Designing a minibinder against a phospholipid transport system protein

The target is the phospholipid transport system transporter-binding protein from Gammaproteobacteria.

Target sequence: MSSLELVGGVMRLAGELDHATVGSLRQQAARLLRAESARDVIVDCSGVTRSNSAGLALLLAILRDGAVLDKTISISHLPAEMQQMARVCELAAILQPAS

Starting binder sequence: SEERERALAYIIYKQLSPFLDVLLSQPPPNFDEFLEFLMKNLKKEIKKLKKRDLSEEEFEKEFEEALERIAERFEKENQ

Predicted starting complex, target first:
């Protein structure tokens, strides 16, 4: 079970991120970003209950979608599993900017 | 070295993100298995490349080749 919404520049990602959900979520995220007027968007992951490398792939794709639209995407409440994966693949600076 | 860490992260992201974009647009039935194989092998390759005193341009070239080798190896082992 997963969901995605974008309100007031905050994209709220929730539920399980796996092979069954990430393709649809990526398409939905792209549509929401195109309609969003804010240039700075926060992807809030506090509602993510389960994730794996598919979740990491999704977040990287959302970052790319934002860059194509000349938007700045930041990520908040990145789940611990994804933090560890980002670290071992040397992607922490991309996914956990701004300290 | 923090500036270098960011530069390497950007190179990895730049090369990896279009590859993942294609994968996410048409996820295969063994999508999770492929992603786990990819991440495991990328960890190993990145560790190897970091031990070499490579320029950013050399790192980018070597990383691109490593990514291609990982994808080819997965296809060979699962086909």
């Amino acid at each position: 079970m997963s969901s995605l919404e974008l309100v007031g520049g905050v994209m709220r990602l929730a539920g399980e991120l796996d092979h069954a959900t990430v393709g649809s979520l990526r398409q939905q995220a792209a549509r929401l970003l195109r309609a969003e007027s804010a240039r700075d968007v926060i992807v809030d992951c506090s509602g993510v209950t389960r994730s794996n490398s598919a979740g990491l792939a999704l977040l990287l794709a959302i970052l790319r979608d934002g860059a194509v639209l000349d938007k700045t995407i930041s990520i908040s409440h990145l789940p611990a599993e994804m933090q560890q994966m980002a670290r071992v693949c040397e992607l922490a600076a991309i996914l956990q900017p701004a300290s | 070295s923090e500036e270098r860490e960011r530069a390497l992260a950007y190179i990895i992201y730049k090369q990896l993100s279009p590859f993942l974009d294609v994968l996410l647009s048409q996820p295969p039935p063994n999508f999770d298995e492929f992603l786990e194989f990819l991440m495991k092998n990328l960890k190993k390759e990145i560790k190897k490349l970091k031990k070499r005193d490579l320029s950013e341009e050399e790192f980018e070239k070597e990383f691109e080749e490593a990514l291609e080798r990982i994808a080819e190896r997965f296809e060979k082992e699962n086909q």

All structures and binding outcomes here are computed predictions, and none has been measured in an experiment.

Problem 1. The binder's Glu36, on helix 2, just grazes target Ser53. What is the net effect on predicted binding when the starting design receives E36D? Solution. Essentially none, and the starting design is kept. The shorter Asp36 also grazes Ser53. Binder Ser17 and Pro18 now lie against target Arg64, with no evident benefit.

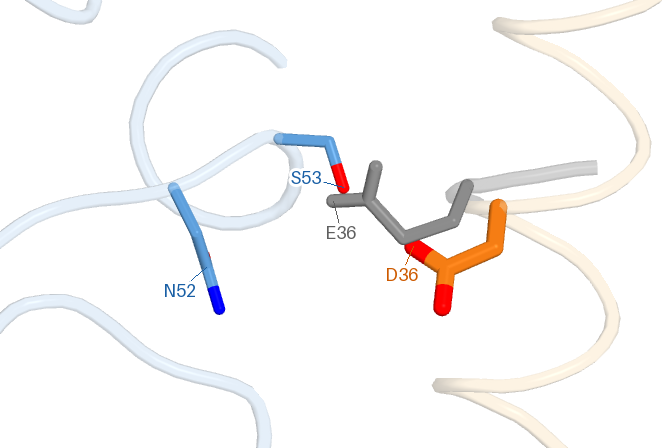
E36D beside target Asn52 and Ser53, with the old side chain in gray, the new one in orange and target residues in blue. Dashes in these pictures mark polar contacts in a single prediction; the text counts only contacts that most of the models share.

Problem 2. Binder Asn41, on helix 2, makes no lasting contact with the target. Does N41E give better predicted affinity than the starting design has? Solution. No, about equal affinity, so the replacement is not kept. Glu41 also finds no partner on the target, which probably explains why the added charge matters little.

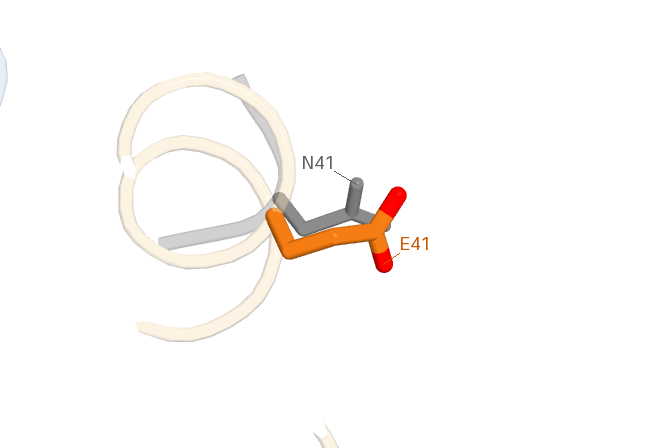
N41E, with no target residue near enough to be drawn.

Problem 3. Binder Ile12, on helix 1, rests against target Glu90 and Leu91. On helix 2, Leu35 covers target Ser53 and Ala54, and Glu36 grazes that same serine. Is predicted binding up, down or flat after I12K+L35Y+E36D? Solution. Far down, and the starting design stays. The variant cannot be placed reliably on the target. Since E36D was neutral alone, suspicion falls on the charge of Lys12 beside a leucine, the bulk of Tyr35, or both.

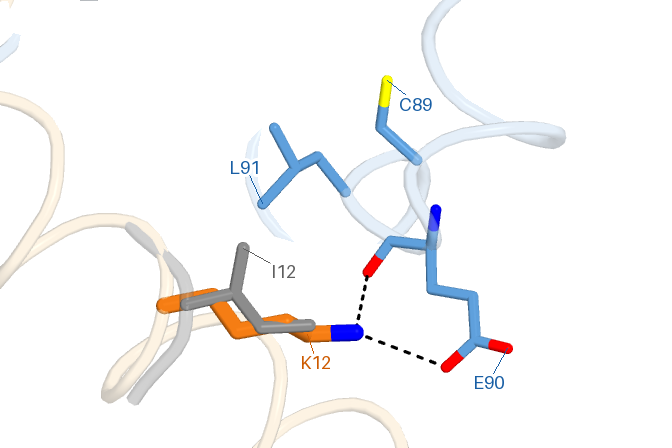
I12K near target Cys89, Glu90 and Leu91.

Problem 4. Binder Lys50, on helix 2, lies against target Glu90 and forms a salt bridge with it. Is the K50Y variant expected to bind less well than the starting design? Solution. Yes, far less well, and it is discarded. No dependable bound arrangement emerges. Tyrosine cannot supply lysine's positive charge, so this single replacement suggests that the salt bridge helps anchor the binder.

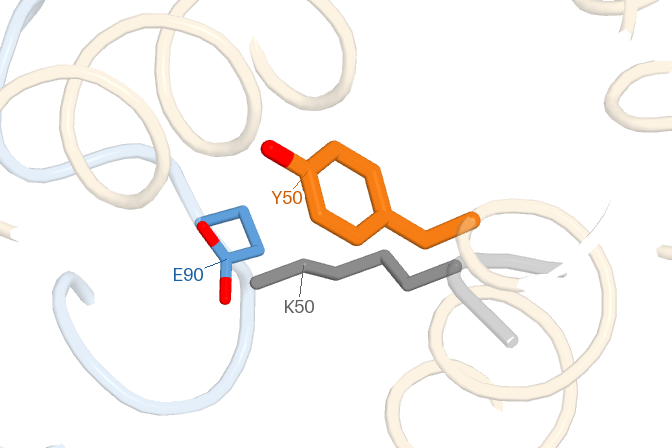
K50Y beside target Glu90, with the variant laid onto the earlier design's pose.

Problem 5. Binder Ser25, on helix 1, has no consistent partner on the target. Hypothetically, would S25Q make the modelled binding worse or better? Solution. Far better, and this becomes the best design so far. Gln25 brushes target Arg26 and Gln27. Binder Tyr13 and Ser17 settle against target Arg64, and Ser17 hydrogen-bonds to the backbone of target Leu60, while binder Ile12 and Leu20 lose their packing with target Glu90 and Leu60, respectively. The longer polar side chain may help reseat the helix, since its own light contacts hardly explain so large a gain.

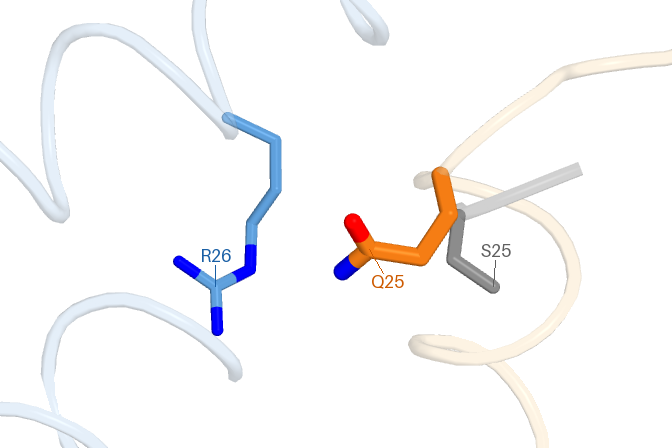
S25Q next to target Arg26.

Problem 6. Binder Tyr13 sits among target Leu60, Leu63, Arg64 and Ile94 and hydrogen-bonds to the Arg64 backbone. Binder Leu24 meets target Val22, Arg26 and Ala57, and binder Lys50 pairs with target Glu90. What is the net effect on predicted binding of adding Y13F+L24A+K50L to the best design so far? Solution. A large net loss, so none is kept. The binder's position becomes uncertain. Removing the Lys50 charge is again a plausible cause, though the lost hydroxyl and the shrunken side chain at position 24 could contribute.

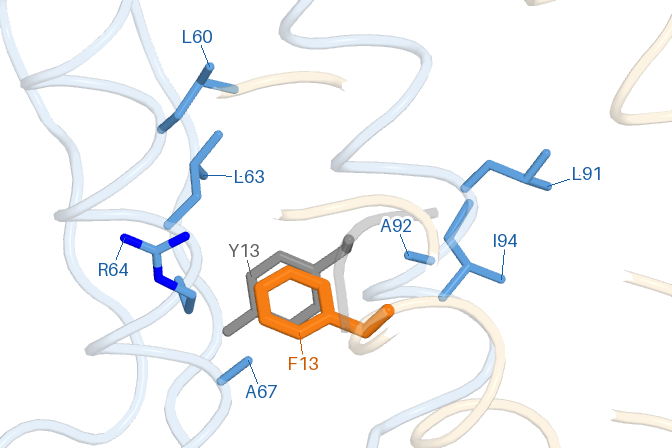
Y13F among target residues including Leu60, Leu63, Arg64 and Ile94.

Problem 7. Binder Ile12 contacts target Leu91, and binder Ser17 meets target Arg64 and the Leu60 backbone. Pro29, in the binder's loop, skims target His19, while Ile46 on helix 2 presses against target Cys89 and Glu90. Does I12V+S17A+P29F+I46V give better predicted affinity than the best design so far? Solution. No, much poorer affinity, and the design is dropped. Val12 still meets Leu91, Ala17 trades the Leu60 hydrogen bond for one from its backbone to Arg64, Phe29 has no stable contact, and Val46 only skims Glu90. Binder Leu8 and Ala9 gain contacts around target Glu90, but binder Tyr13 loses its hydrogen bond and its packing with target Leu63. The smaller side chains may let the helices slip.

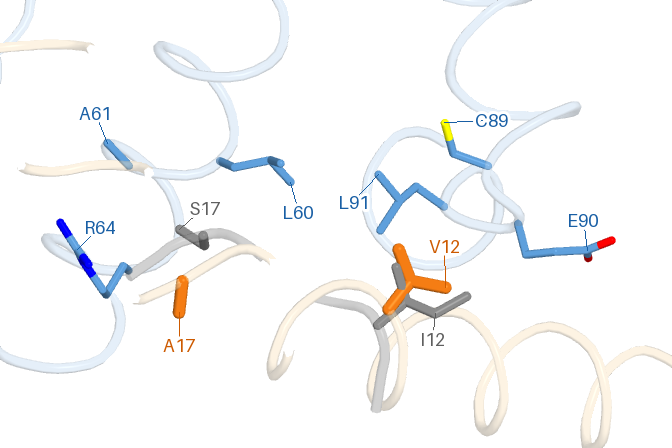
I12V and S17A with target Leu60, Ala61, Arg64, Cys89, Glu90 and Leu91.

Problem 8. Binder Tyr13 occupies the target patch of Leu60, Leu63, Arg64 and Ile94, binder Leu24 that of Val22, Arg26 and Ala57, and binder Ile46 that of Cys89 and Glu90. Is computed binding up, down or flat after Y13F+L24A+I46F? Solution. Sharply down, so the S25Q design stands. Phe13 lacks the bond to the Arg64 backbone and the contact with Ile94, Ala24 scarcely reaches the target, and Phe46 keeps isoleucine's partners. Lost hydrophobic packing at position 24 is a likely contributor, although it is not tested alone.

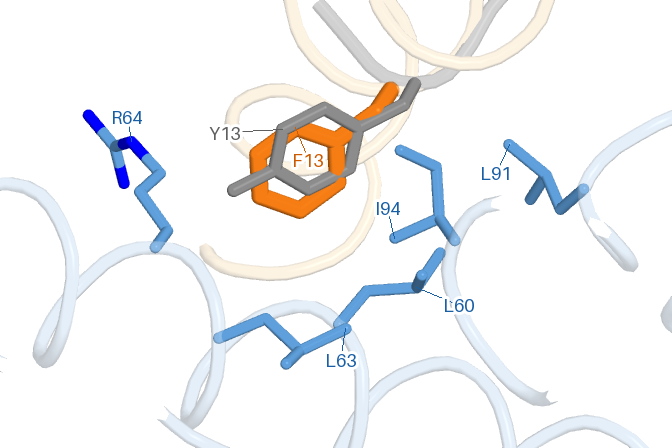
Y13F with target Leu60, Leu63, Arg64, Leu91 and Ile94.

Problem 9. Binder Pro18 lies within helix 1, against target Arg64. Is the P18A variant predicted to bind less well than the best design so far? Solution. No, it is predicted to bind better, and P18A is carried forward. Ala18 only brushes Arg64, but binder Leu16 gains packing with target Leu60, and binder Phe31 with target Ala54. Binder Ser17 loses its bond to Leu60, and binder Asp21 its packing with target Arg26. Proline interrupts a helix's backbone hydrogen bonding, so alanine may allow a more regular helix that fits better.

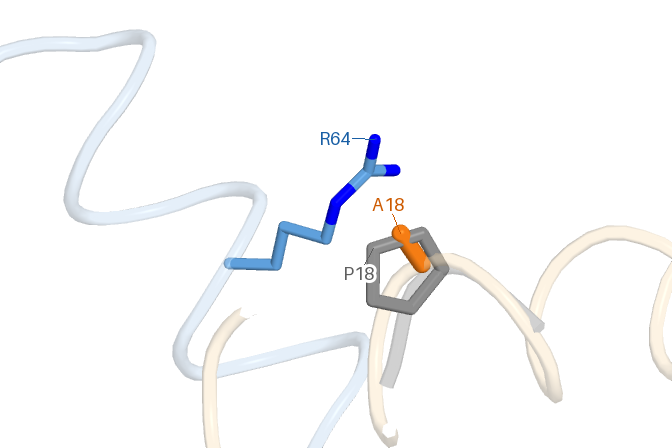
P18A beside target Arg64.

Problem 10. Binder Asp32, on helix 2, rests against target His19 and hydrogen-bonds to its backbone, its side chain and target Asn52. Would D32S make the modelled binding worse or better? Solution. Worse, so Asp32 stays. Ser32 retains only the bond to the His19 side chain. In this setting, the smaller residue seems less able to link these target loops.

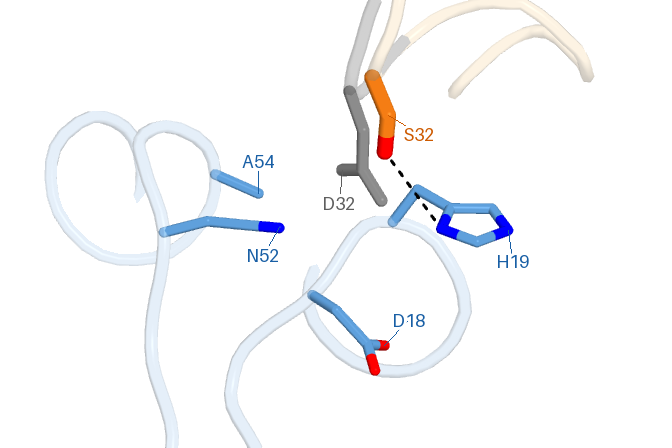
D32S with target Asp18, His19, Asn52 and Ala54.

Problem 11. Binder Leu24 lies on target Val22, Arg26 and Ala57. Along helix 2, Asp32 bonds to target His19 and Asn52, Leu35 covers target Ser53 and Ala54, and Met39 meets target Cys89. What is the net effect of L24I+D32H+L35H+M39V on predicted binding? Solution. A large net loss against the best design so far, which is retained. Ile24 keeps the same partners, His35 hydrogen-bonds to Ser53, and Val39 meets target Met85 and Val88, but His32 disengages. Binder Pro27 and Phe31 also part from target Gly23 and Val22. The missing bonds at position 32 may be responsible, as may isoleucine's different shape.

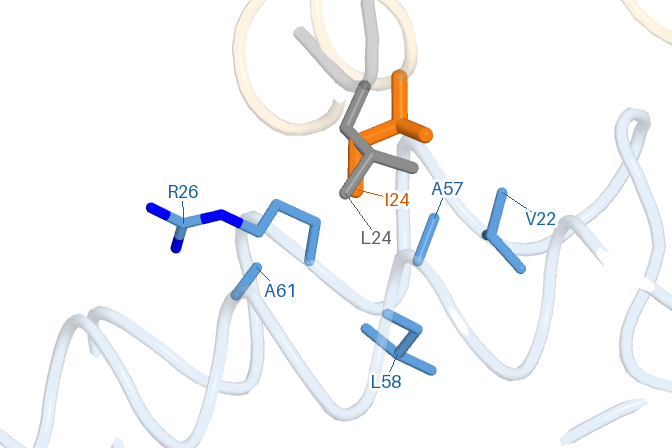
L24I with target Val22, Arg26, Ala57, Leu58 and Ala61.

Problem 12. Binder Glu5 sits near the like charge of target Glu90. Binder Tyr13 engages target Leu60, Leu63, Ile94 and the Arg64 backbone, and binder Leu24 meets target Val22, Arg26 and Ala57. Does E5Y+Y13M+L24I give better predicted affinity than the best design so far? Solution. No, far poorer affinity, and it is set aside. Tyr5 reaches target Ala93 and Ile24 adds target Leu58, but Met13 holds only Ile94. Binder Pro27 and Phe31 lose packing too. Giving up the aromatic ring and disturbing the region around position 24 probably outweigh any relief from charge repulsion.

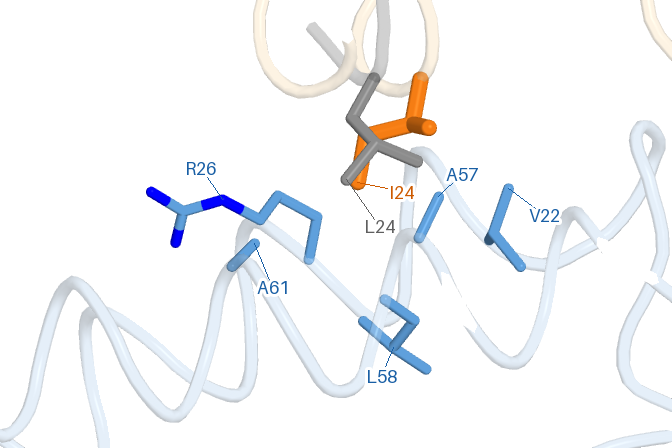
L24I amid target Val22, Arg26, Ala57, Leu58 and Ala61.

Problem 13. Binder Ala9 lightly touches target Glu90, Leu91 and Ile94. On helix 2, Asp32 bonds to target His19 and Asn52, Leu35 covers target Ser53 and Ala54, and Glu36 has no regular partner. Is predicted binding up, down or flat after A9S+D32S+L35A+E36D? Solution. Up, and all four replacements join the best design so far. Ser9 hydrogen-bonds to the Glu90 backbone, and Ser32 to Asn52 and the His19 backbone. Ala35 stays against Ser53, whose backbone and side chain now bond to Asp36. Binder Phe31 exchanges target His19 for Ala57. Alone in earlier designs, D32S hurt and E36D was neutral, so context appears to matter. Perhaps the small Ala35 lets its polar neighbours approach, but no single replacement can be credited.

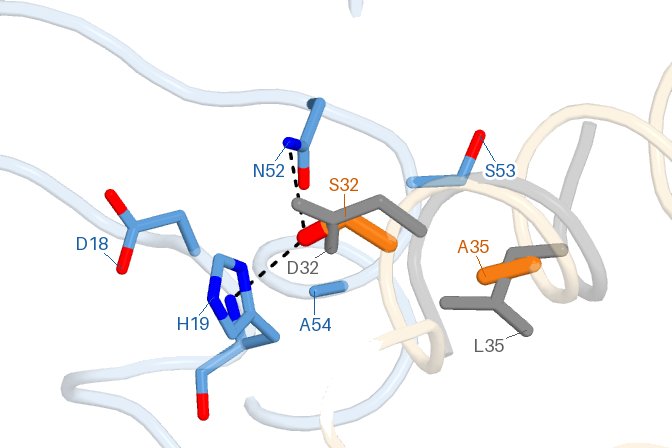
D32S and L35A with target Asp18, His19, Asn52, Ser53 and Ala54.

Problem 14. Binder Tyr10 grazes target Ile94, binder Leu24 rests on target Val22, Arg26 and Ala57, and binder Ile46 meets target Cys89. Is Y10F+L24I+I46F expected to bind less well than the best design so far? Solution. Yes, far less well, and it is not kept. Phe10 presses on Ile94, Ile24 adds target Leu58, and Phe46 adds target Glu90. These added contacts do not explain the loss, though an awkward shape at position 24 or 46 is possible.

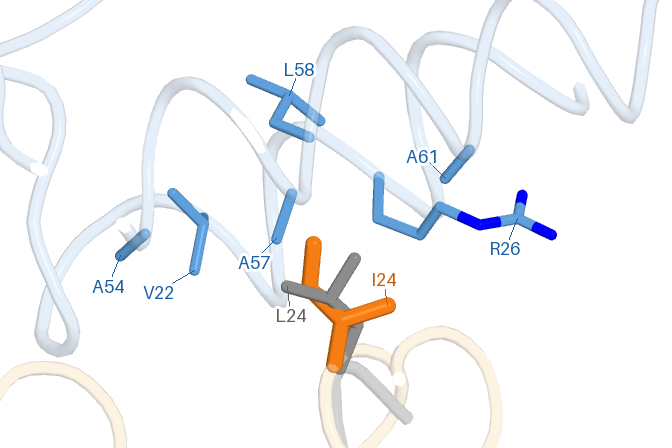
L24I with target Val22, Arg26, Ala54, Ala57, Leu58 and Ala61.

Problem 15. Pro28, in the binder's loop, makes only glancing contact with target His19. Hypothetically, would P28I make the computed binding worse or better? Solution. Far worse, so proline remains. The variant has no trustworthy placement from which to read contacts. Proline's rigidity may shape the turn that aligns helices 1 and 2, a job isoleucine would do poorly.

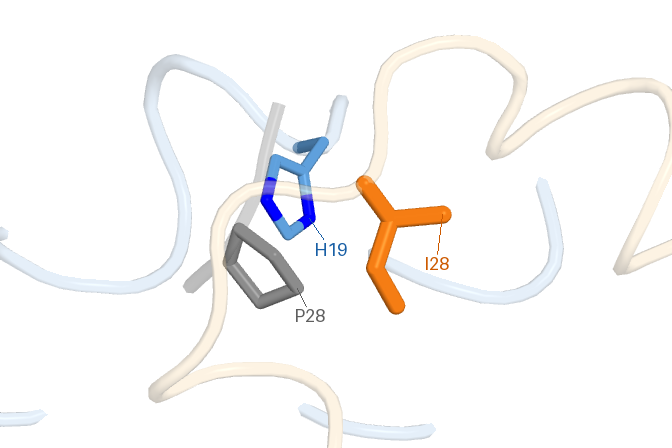
P28I near target His19.

Problem 16. Binder Tyr13 lies among target Leu60, Leu63, Arg64 and Ile94 and bonds to the Arg64 backbone. Binder Leu23 has no persistent target contact, and binder Met39 touches target Leu56 and Cys89. What is the net effect of Y13F+L23F+M39V on predicted binding? Solution. A net gain, making this the best design so far. Phe13 keeps the packing without the hydrogen bond, Phe23 stays off the interface, and Val39 meets target Met85, Val88 and Cys89. Binder Ser32 also engages target His19 more fully. The source of the gain is not isolated, but the ring at position 13 appears to matter more than its hydroxyl, and earlier losses involving Y13F or M39V may have come from the accompanying replacements.

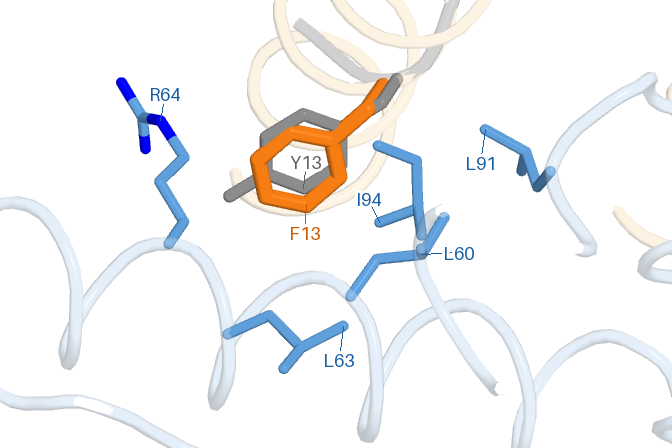
Y13F against target Leu60, Leu63, Arg64, Leu91 and Ile94.

Problem 17. Binder Ser32 now rests on target His19 and bonds to its backbone, its side chain and target Asn52. Does S32D give better predicted affinity than the best design so far? Solution. No, about equal affinity, and Ser32 is kept. Asp32 makes the same bonds and adds packing with target Asp18 and Asn52, but sits near the negative charge of Asp18. Binder Val39 loses target Val88. With serine already making these bonds, aspartate seems to have lost its earlier advantage.

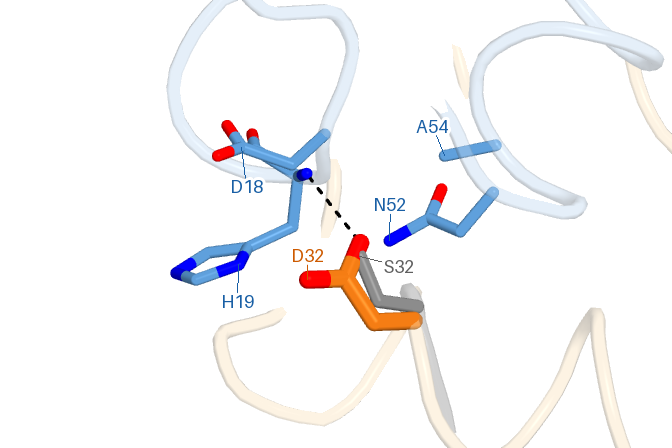
S32D with target Asp18, His19, Asn52 and Ala54.

Problem 18. On the binder's helix 2, Phe31 spans target Val22, Ala54 and Ala57, Lys43 lies along target Val88, and Ile46 meets target Cys89 and Glu90. Is predicted binding up, down or flat after F31M+K43S+I46V? Solution. Far down, and the replacements are rejected. Met31 holds only Ala54, Ser43 still meets Val88, and Val46 merely brushes Glu90. Binder Ser32 also loosens its hold on target His19. Thinner hydrophobic packing at positions 31 and 46 is the likely reason, though their shares cannot be separated.

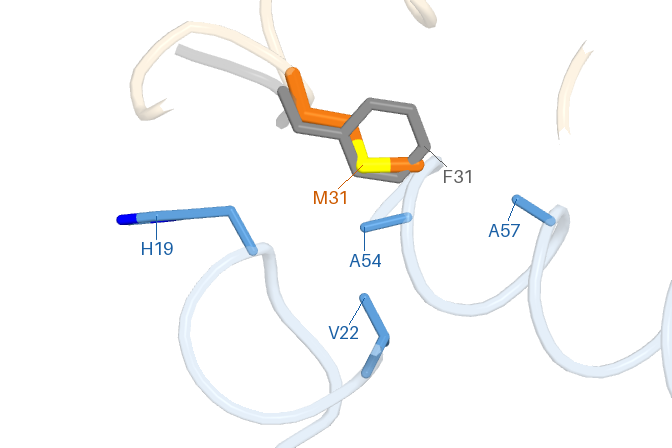
F31M with target His19, Val22, Ala54 and Ala57.

The best design overall comes from Problem 16. It carries A9S+Y13F+P18A+L23F+S25Q+D32S+L35A+E36D+M39V and is predicted to bind far better than the starting design, with a confidently modelled interface.

Final binder sequence: SEERERALSYIIFKQLSAFLDVFLQQPPPNFSEFADFLVKNLKKEIKKLKKRDLSEEEFEKEFEEALERIAERFEKENQ

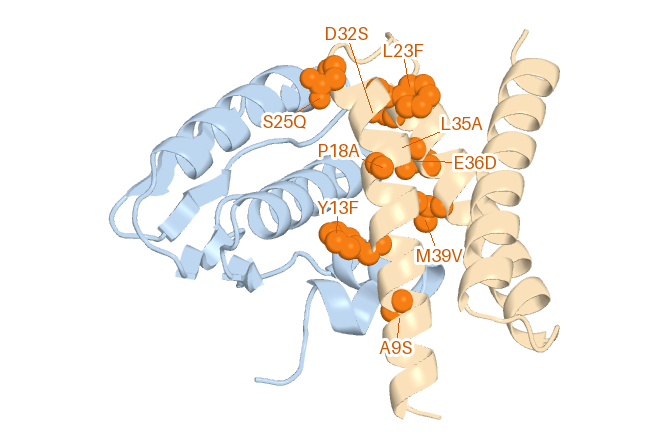
The whole final complex, with the target in pale blue, the binder in pale orange and side chains that differ from the start as orange spheres.

The predictions favor a binder that covers this target's hydrophobic patches with well-fitted side chains. That means an aromatic ring at binder position 13 against target Leu60, Leu63 and Ile94, and leucine at 24 with phenylalanine at 31 over target Val22 and Ala57. Isoleucines at 12 and 46, with valine at 39, cover the target's stretch from Met85 to Leu91. Most of this evidence comes from combined replacements, so the individual preferences are inferred.

Around that core, the predictions favor polar partners: binder Lys50 for target Glu90, binder Gln25 near target Arg26 and Gln27, and serine or aspartate at 32, depending on context, for target His19 and Asn52. Binder Ala35 and Asp36 suit target Ser53, and binder Ser9 suits the Glu90 backbone. Binder Asp21 forms salt bridges with target Arg26 and Arg64, though it is never varied.

The predictions also prefer alanine to proline at binder position 18 in the helix, but proline to isoleucine at 28 in the loop. They weigh against removing the charge at 50, giving up the rings at 13 or 31, and changing the size or branching at 24 or 46, even when the new side chain touches more of the target.